The binder covers a surface of strands and loops on RNA 2',3'-cyclic phosphodiesterase from Actinomycetota, where aromatic side chains lie among many lysines and arginines. It is a helical minibinder of 87 residues.

Target sequence: MPERKIRLFVAMDIPDDIRGLLSDSMTELEGTLSRARWVKAENLHLTLKFIGYLEREKFEKLSAEVCKAAERAPGFRARFGKPGAFPTQRRARVMWIGMEEGSEEARKIAMKLDARLEKLGVKREKRPFAGHLTLARLKEPIDCADYLENLGNRLEGLENMPFDVREITLYESILSSKGPTYDPLERVQLKVK

Starting binder sequence: SKLNPLYIYLKEEFGFEGVEDKIDKFMDKLEKLIENKESKKVIKKLVDEYGEIIFDEIEKATGNKKKAKDKVKEFKETVYMVLKEIL

The predicted pose of the binder on its target:
Amino acid sequence: MPERKIRLFVAMDIPDDIRGLLSDSMTELEGTLSRARWVKAENLHLTLKFIGYLEREKFEKLSAEVCKAAERAPGFRARFGKPGAFPTQRRARVMWIGMEEGSEEARKIAMKLDARLEKLGVKREKRPFAGHLTLARLKEPIDCADYLENLGNRLEGLENMPFDVREITLYESILSSKGPTYDPLERVQLKVK
Amino acid sequence: SKLNPLYIYLKEEFGFEGVEDKIDKFMDKLEKLIENKESKKVIKKLVDEYGEIIFDEIEKATGNKKKAKDKVKEFKETVYMVLKEIL
């Protein structure tokens, strides 16, 4: 029987207090932006490496390489910044929040993961890492300028909420009728400074 | 690059659909066509070609023609929307 594939990514997790603030802010906006599909609070994350589908027989080796990349990468301080949108603010399909601090450190981890996982057939990332946390998806393009301003005002406190990133998580992404579920498969500690 | 926001969007929204390597190849070719100042006709041909490739990959992975069709519509619409702003 052909082996089943497993759909994977590596991410940094969001601290509970920041998750709560994000969740509260998104809930406040749900009534005014009814066409948005807000990311569930438990699904909030910042992707470091998208892996995609992997043959299950390769999982143990891939998990080991993720652990090795993390063990060699120092923990770091991070802070979220202002919200934005993809592909454009005027015709947005995704609303997100970017990193104001820690983006370079996250990029270095992403590069280590990229290099190590290539040995297992995971394609290298050709373009610059752009750390972002997805907050909402939109089925149709909309002008999000006012929503981004409103969200920015509600999330202004994030500038004063730096946090330590001490681990990364290897997730399985499972699609269901209720949307994606992200199951943590391996939580890996970053190098102690 | 002016195309980086498009790439990030496509990678995030289509990478979890199992077509991430097709998105990478599409973006490489699109960037070259824009750099070479190719006509809108040539660019449309590339977009149509990758629309078909993405349809086939999503249908193969999911068994769901409606999902594949909806994702291809999203792909084409979003690409043209961005190109209209930067070209």
């Amino acid at each position: 029987m052909p082996e089943r594939k497993i759909r994977l990514f590596v991410a940094m997790d969001i601290p509970d207090d920041i998750r709560g603030l994000l969740s509260d802010s998104m809930t406040e906006l749900e009534g005014t932006l009814s066409r948005a599909r807000w990311v569930k609070a438990e699904n909030l994350h910042l992707t470091l490496k998208f892996i995609g589908y992997l043959e299950r027989e390769k999982f143990e080796k891939l998990s080991a390489e993720v652990c090795k990349a993390a063990e060699r990468a120092p923990g770091f301080r991070a802070r979220f910044g202002k919200p934005g949108a993809f592909p454009t603010q005027r015709r947005a399909r995704v609303m997100w929040i970017g990193m104001e601090e820690g983006s370079e450190e996250a990029r270095k981890i992403a590069m280590k993961l990229d290099a190590r996982l290539e040995k297992l057939g995971v394609k290298r990332e050709k373009r610059p890492f752009a750390g972002h946390l997805t907050l909402a998806r939109l089925k149709e393009p909309i002008d999000c300028a006012d929503y981004l301003e409103n969200l920015g005002n509600r999330l202004e406190g994030l500038e004063n909420m730096p946090f330590d990133v001490r681990e990364i998580t290897l997730y399985e992404s499972i699609l269901s009728s209720k949307g994606p579920t992200y199951d943590p498969l391996e939580r890996v500690q970053l190098k102690v400074k | 690059s002016k195309l980086n926001p498009l790439y990030i969007y496509l990678k995030e929204e289509f990478g979890f659909e199992g077509v991430e390597d097709k998105i990478d190849k599409f973006m490489d070719k699109l960037e070259k066509l824009i750099e070479n100042k190719e006509s809108k006709k040539v660019i449309k041909k590339l977009v149509d070609e990758y629309g078909e490739i993405i349809f086939d990959e999503i249908e193969k992975a999911t068994g769901n023609k409606k999902k594949a069709k909806d994702k291809v519509k999203e792909f084409k619409e979003t690409v043209y929307m961005v190109l209209k702003e930067i070209l």

Every structure and every change in binding described here is a computed prediction, not a measurement. Each round makes one change to the reference, the best design up to that point.

## Round 1: position 28

Phenylalanine goes in place of the binder's Asp28, in helix 2, which forms salt bridges with the target's Lys126 and Arg127. Relative to the reference, the predicted interaction is weaker. The variant has no reliable pose, so its contacts are unknown. A neutral ring probably cannot replace a carboxylate beside this basic loop. Asp28 stays.

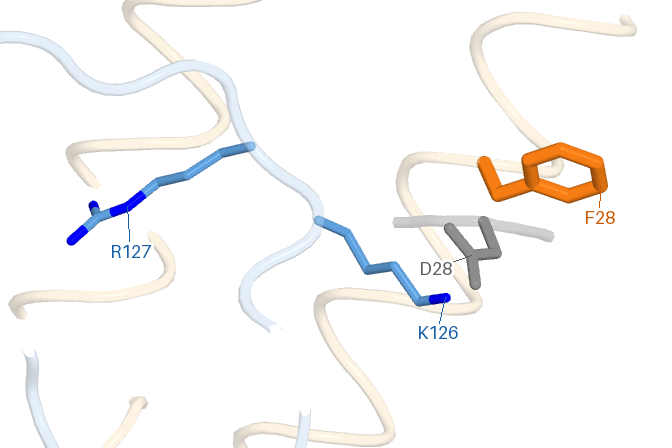
Phenylalanine in place of Asp28 near the target's Lys126 and Arg127, with the old side chain gray, the new one orange and target residues blue. Dashes in these pictures mark polar contacts in a single prediction; the description keeps to bonds found in a majority of the models.

## Round 2: position 67

Asparagine goes in place of the binder's Lys67, a helix 4 residue with no lasting target contact. With this change, the modelled association seems to deteriorate. No dependable placement emerges, and the contacts do not explain the loss. Asparagine's poor fit to helices is one possibility. Lys67 stays.

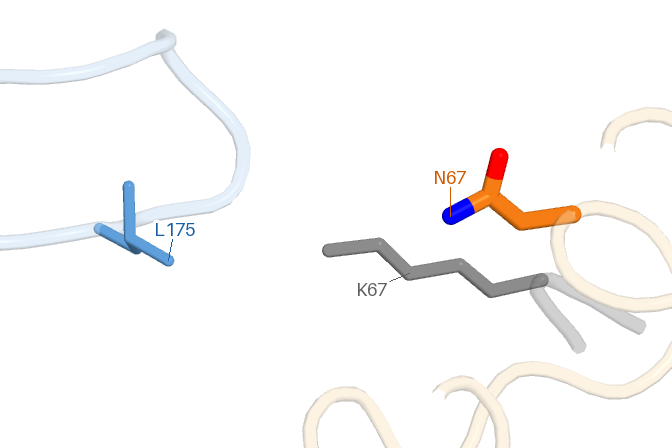
Asparagine in place of Lys67, with the target's Leu175.

## Round 3: position 7

Arginine goes in place of the binder's Tyr7, in helix 1, which hydrogen-bonds to the target's Glu125 and rests against it and Arg127. The change is predicted to hurt binding, and the pose becomes uncertain. Although arginine could pair with Glu125, it removes the ring and brings positive charge toward Arg127, either of which may cost more. Tyr7 stays.

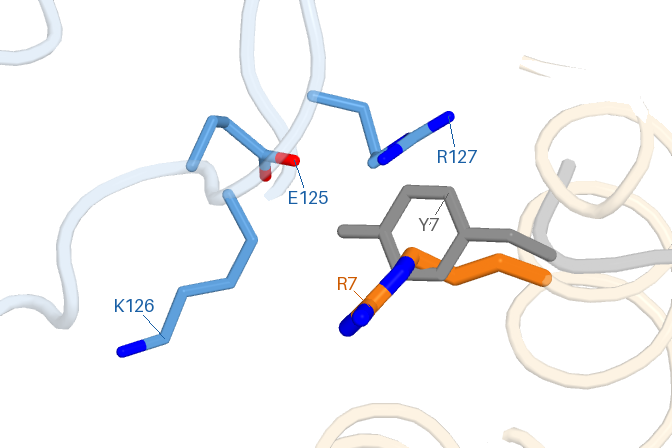
Arginine in place of Tyr7, with the target's Glu125, Lys126 and Arg127.

## Round 4: position 74

This round evaluates lysine in place of the binder's Glu74, in helix 4, which leans on the target's Arg93. The variant is expected to bind about as strongly as the reference.

Lysine still touches Arg93, now with like charges close together. Elsewhere, binder Glu13 loses its salt bridge to target Arg137, and binder Glu20 leaves target Phe50. Position 74 appears tolerant, perhaps because its contact is packing rather than charge pairing. Glu74 stays.

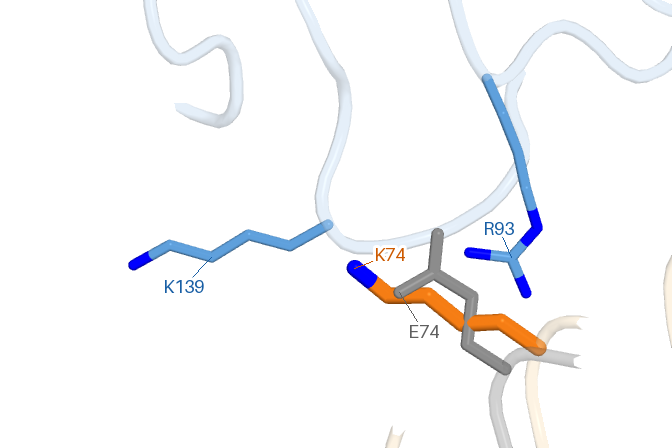
Lysine in place of Glu74, with the target's Arg93 and Lys139.

## Round 5: position 81

The binder's Met81, in helix 4, lies against the target's Pro87, Arg91 and Pro141. Tyrosine in its place leaves predicted binding about where it was. The ring gives up the prolines and settles against target Arg90 and Arg91, apparently an even trade. Met81 stays.

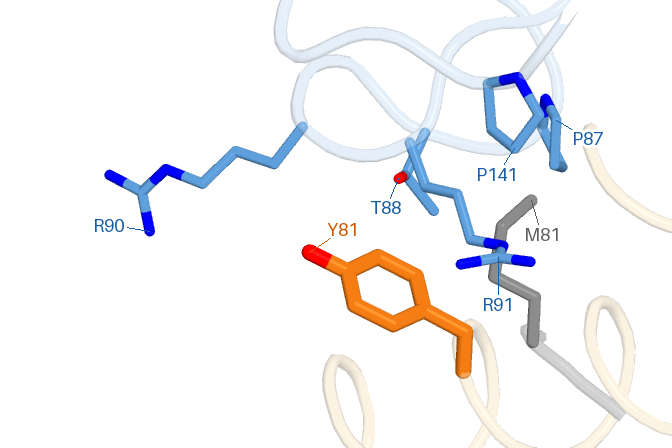
Tyrosine in place of Met81, with the target's Pro87, Thr88, Arg90, Arg91 and Pro141.

## Round 6: position 31

Asparagine goes in place of the binder's Glu31, in helix 2, which forms a salt bridge with the target's Arg127. Relative to the reference, the computed interaction is neither stronger nor weaker.

Asn31 makes no persistent contact. Binder Tyr7 trades target Glu125 for Lys126 and Pro128, binder Asn4 also reaches Pro128, and binder Glu12 loses its salt bridge to target Arg137. The bridge at position 31 seems dispensable, though the new packing may compensate for it. Glu31 stays.

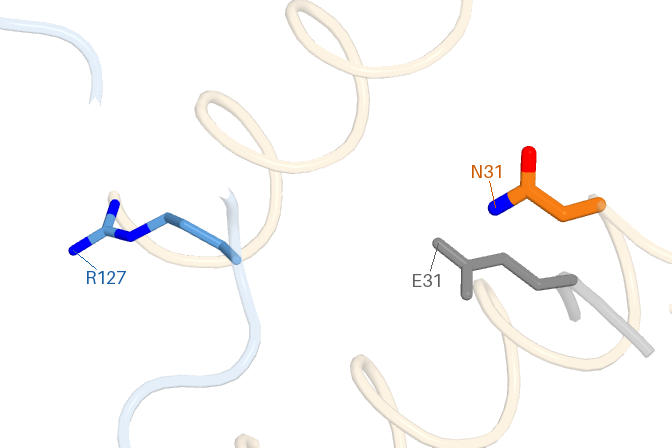
Asparagine in place of Glu31, with the target's Arg127.

## Round 7: position 9

Glutamate goes in place of the binder's Tyr9, in helix 1, whose ring sits against the target's Phe86, Arg93 and Val94. With this change, the predicted association seems to deteriorate sharply, and no trustworthy pose is found. Despite the nearby arginine, this spot probably needs a broad ring, and a carboxylate would be costly to bury against phenylalanine and valine. Tyr9 stays.

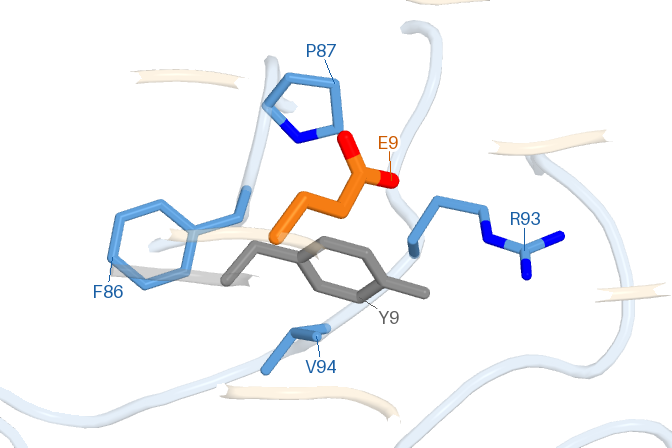
Glutamate in place of Tyr9, with the target's Phe86, Pro87, Arg93 and Val94.

## Round 8: position 5

Methionine goes in place of the binder's Pro5, in helix 1, which touches the target's Phe86. The change is predicted to help binding greatly.

Met5 keeps Phe86 and also reaches target Trp96. New hydrogen bonds join binder Lys2 to the backbone of target Pro87, and the binder's Gly15 backbone to target Tyr53, although binder Glu77 approaches the like charge of target Glu140. The long, flexible, nonpolar side chain likely fills space against the aromatic rings that proline cannot reach. The Met5 design becomes the reference.

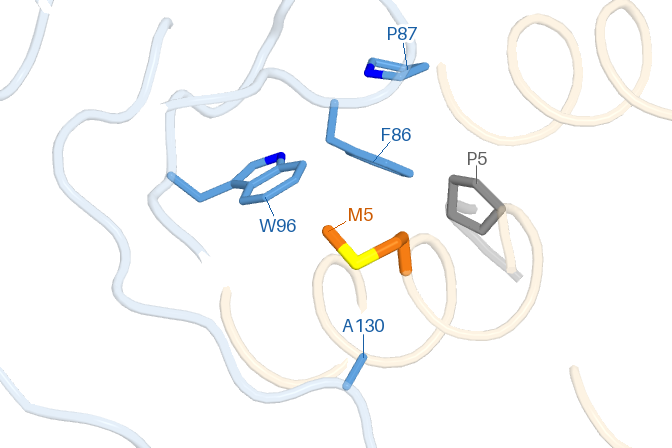
Methionine in place of Pro5, with the target's Phe86, Pro87, Trp96 and Ala130.

## Round 9: position 78

This round evaluates serine in place of the binder's Thr78, in helix 4, which now contacts the target's Phe86 and Arg93 and hydrogen-bonds to the latter. The variant is expected to bind far more weakly than the reference.

Serine keeps the hydrogen bond but loses the packing. The unfavorable approach of binder Glu77 to target Glu140 also disappears. Since serine lacks only a methyl group, that small nonpolar contact probably matters a great deal. Thr78 stays.

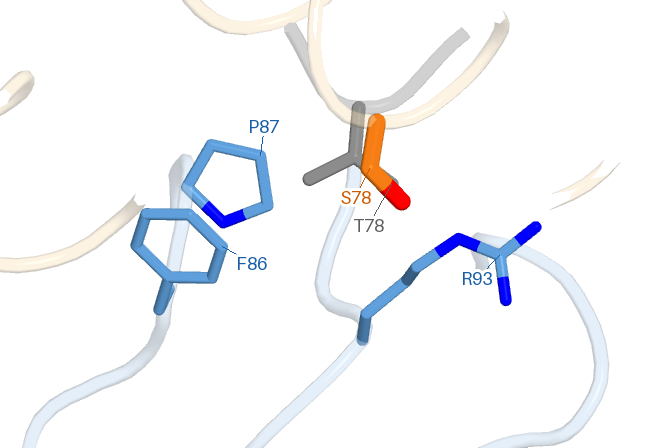
Serine in place of Thr78, with the target's Phe86, Pro87 and Arg93.

## Round 10: position 17

The binder's Glu17, in a loop, forms a salt bridge with the target's Lys5 and rests on Tyr53. Methionine in its place shifts predicted binding unfavorably.

Met17 finds no stable partner, and the binder's Gly15 backbone lets go of Tyr53. A new hydrogen bond from binder Glu12 to target Thr134 does not make up for this. The charge pair may help hold the loop against the target. Glu17 stays.

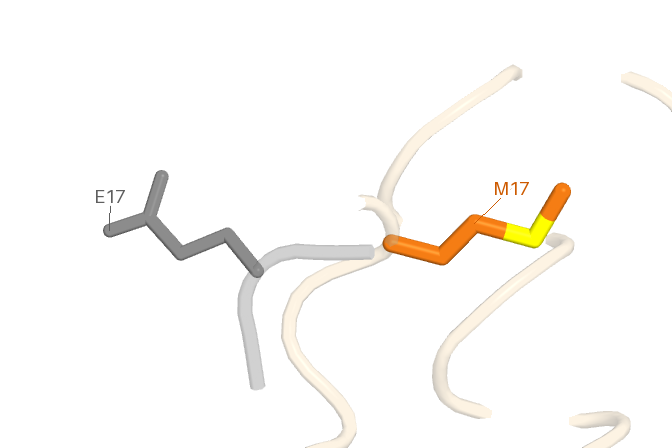
Methionine in place of Glu17, with the old binder laid onto the new pose and no target residue close enough to draw.

## Round 11: position 15

Proline goes in place of the binder's Gly15, the loop residue whose backbone hydrogen-bonds to the target's Tyr53. Relative to the reference, the modelled interaction is stronger.

Pro15 preserves that bond and adds contact with target Leu175. Binder Glu12 loses its salt bridge to target Arg137, and binder Thr78 its hydrogen bond to target Arg93. The added nonpolar contact, perhaps with a stiffer loop, seems to outweigh these losses. The design with Met5 and Pro15 becomes the reference.

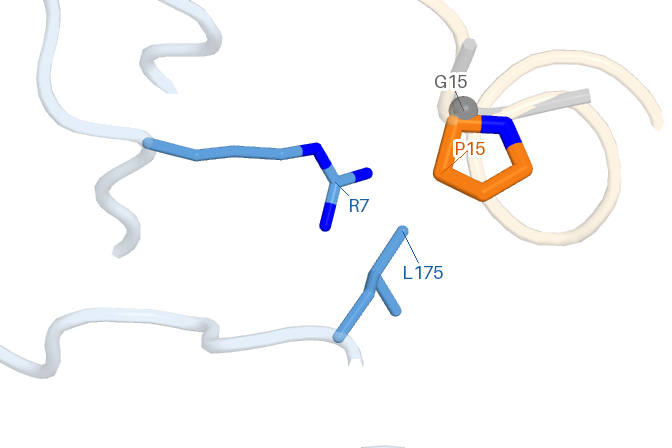
Proline in place of Gly15, with the target's Arg7 and Leu175.

## Round 12: position 85

Aspartate goes in place of the binder's Glu85, in helix 4, which lies against the target's Thr88. With this change, the predicted association seems to hold. The shorter side chain only grazes Thr88, suggesting that this contact contributes little. Glu85 stays.

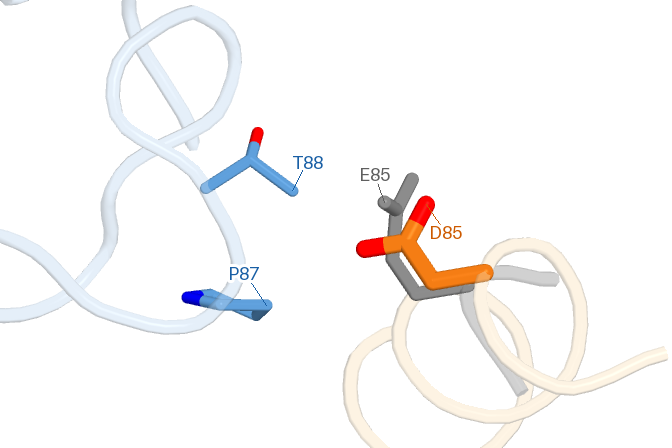
Aspartate in place of Glu85, with the target's Pro87 and Thr88.

## Round 13: position 20

Aspartate goes in place of the binder's Glu20, in helix 2, which pairs with the target's Arg7 and contacts Phe50 and Tyr53. The change is computed to be roughly neutral for binding.

Asp20 loses the salt bridge and just brushes target Gly52 and Tyr53, while binder Thr78 regains its hydrogen bond to target Arg93. The lost contacts may be minor, or the retained negative charge may suffice. Glu20 stays.

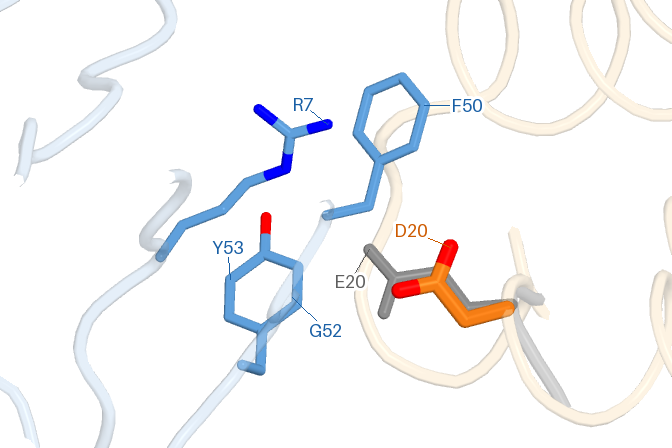
Aspartate in place of Glu20, with the target's Arg7, Phe50, Gly52 and Tyr53.

## Round 14: position 9

This round evaluates histidine in place of the binder's Tyr9, still seated against the target's Phe86, Arg93 and Val94. The variant is predicted to bind more weakly than the reference.

His9 retains Phe86 and Arg93 but misses Val94. The loss comes despite added polar links from binder Glu12, Glu13 and Thr78 to target Arg137, Arg37 and Arg93, respectively. As with glutamate, a smaller, more polar side chain probably covers this patch poorly. Tyr9 stays.

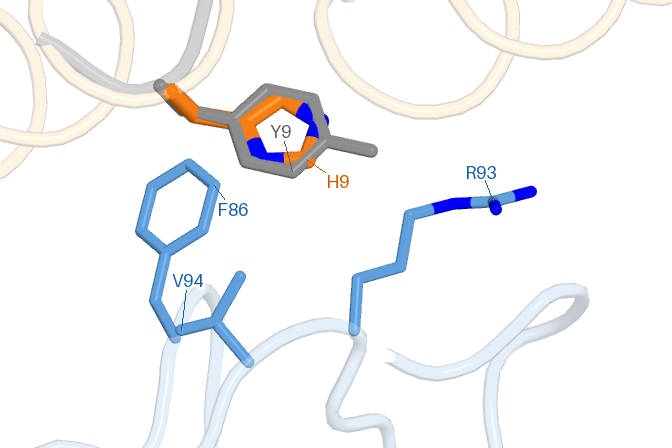
Histidine in place of Tyr9, with the target's Phe86, Arg93 and Val94.

## Round 15: position 31

The binder's Glu31 still forms its salt bridge with the target's Arg127. Tryptophan in its place shifts computed binding unfavorably.

Trp31 hardly reaches Arg127, while binder Thr78 gains packing and a hydrogen bond with target Arg93. Asparagine also removed the salt bridge without a penalty in the earlier reference, so a bulky, poorly seated ring is the likelier cause. Glu31 stays.

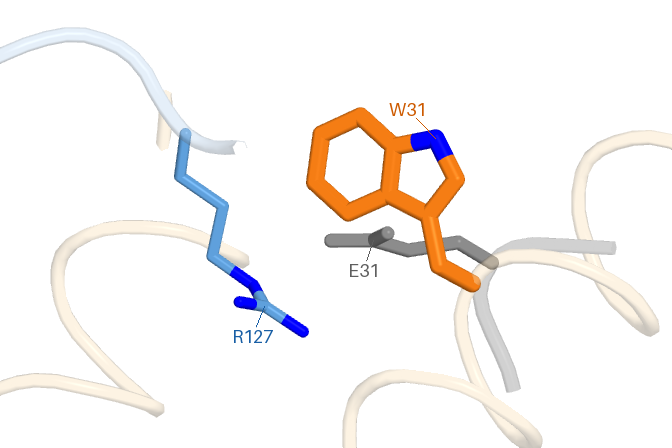
Tryptophan in place of Glu31, with the target's Arg127.

## The resulting design

The best design overall carries methionine in place of Pro5 and proline in place of Gly15. Its predicted binding is far stronger than that of the starting design, and its modelled interface is confident.

Final binder sequence: SKLNMLYIYLKEEFPFEGVEDKIDKFMDKLEKLIENKESKKVIKKLVDEYGEIIFDEIEKATGNKKKAKDKVKEFKETVYMVLKEIL

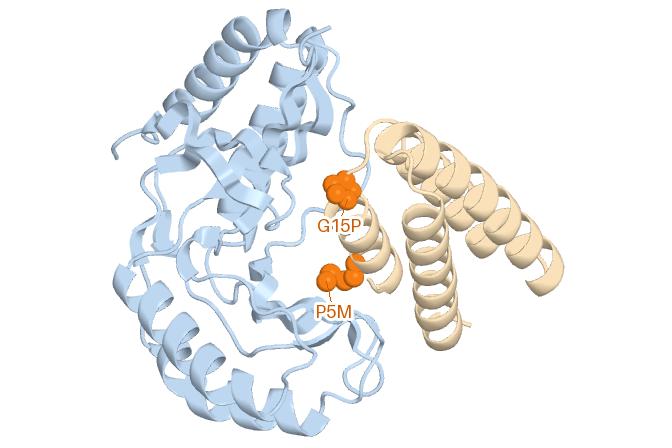
The final complex, with the target pale blue, the binder pale orange and side chains that differ from the start as orange spheres.

## What the target wants

The predictions chiefly favor close packing around the target's Phe86. On the binder, that means a long nonpolar side chain at position 5 reaching target Trp96, a large aromatic ring at 9 reaching target Val94, and threonine's methyl group at 78. They also favor proline at 15 against target Leu175, and tyrosine at 7 beside target Glu125 and Arg127.

Acidic binder residues are favored at 17, facing target Lys5, and at 28, facing target Lys126 and Arg127. Not every charged residue matters equally: binder positions 20, 31, 74 and 85 each tolerate a substitution, as does the methionine at 81.

The predictions argue against smaller side chains at binder positions 9 and 78, nonpolar replacements at 17 and 28, arginine at 7, tryptophan at 31, and asparagine at 67, even though Lys67 makes no lasting target contact. Extra polar contacts should not be counted on to repay lost packing near the target's Phe86.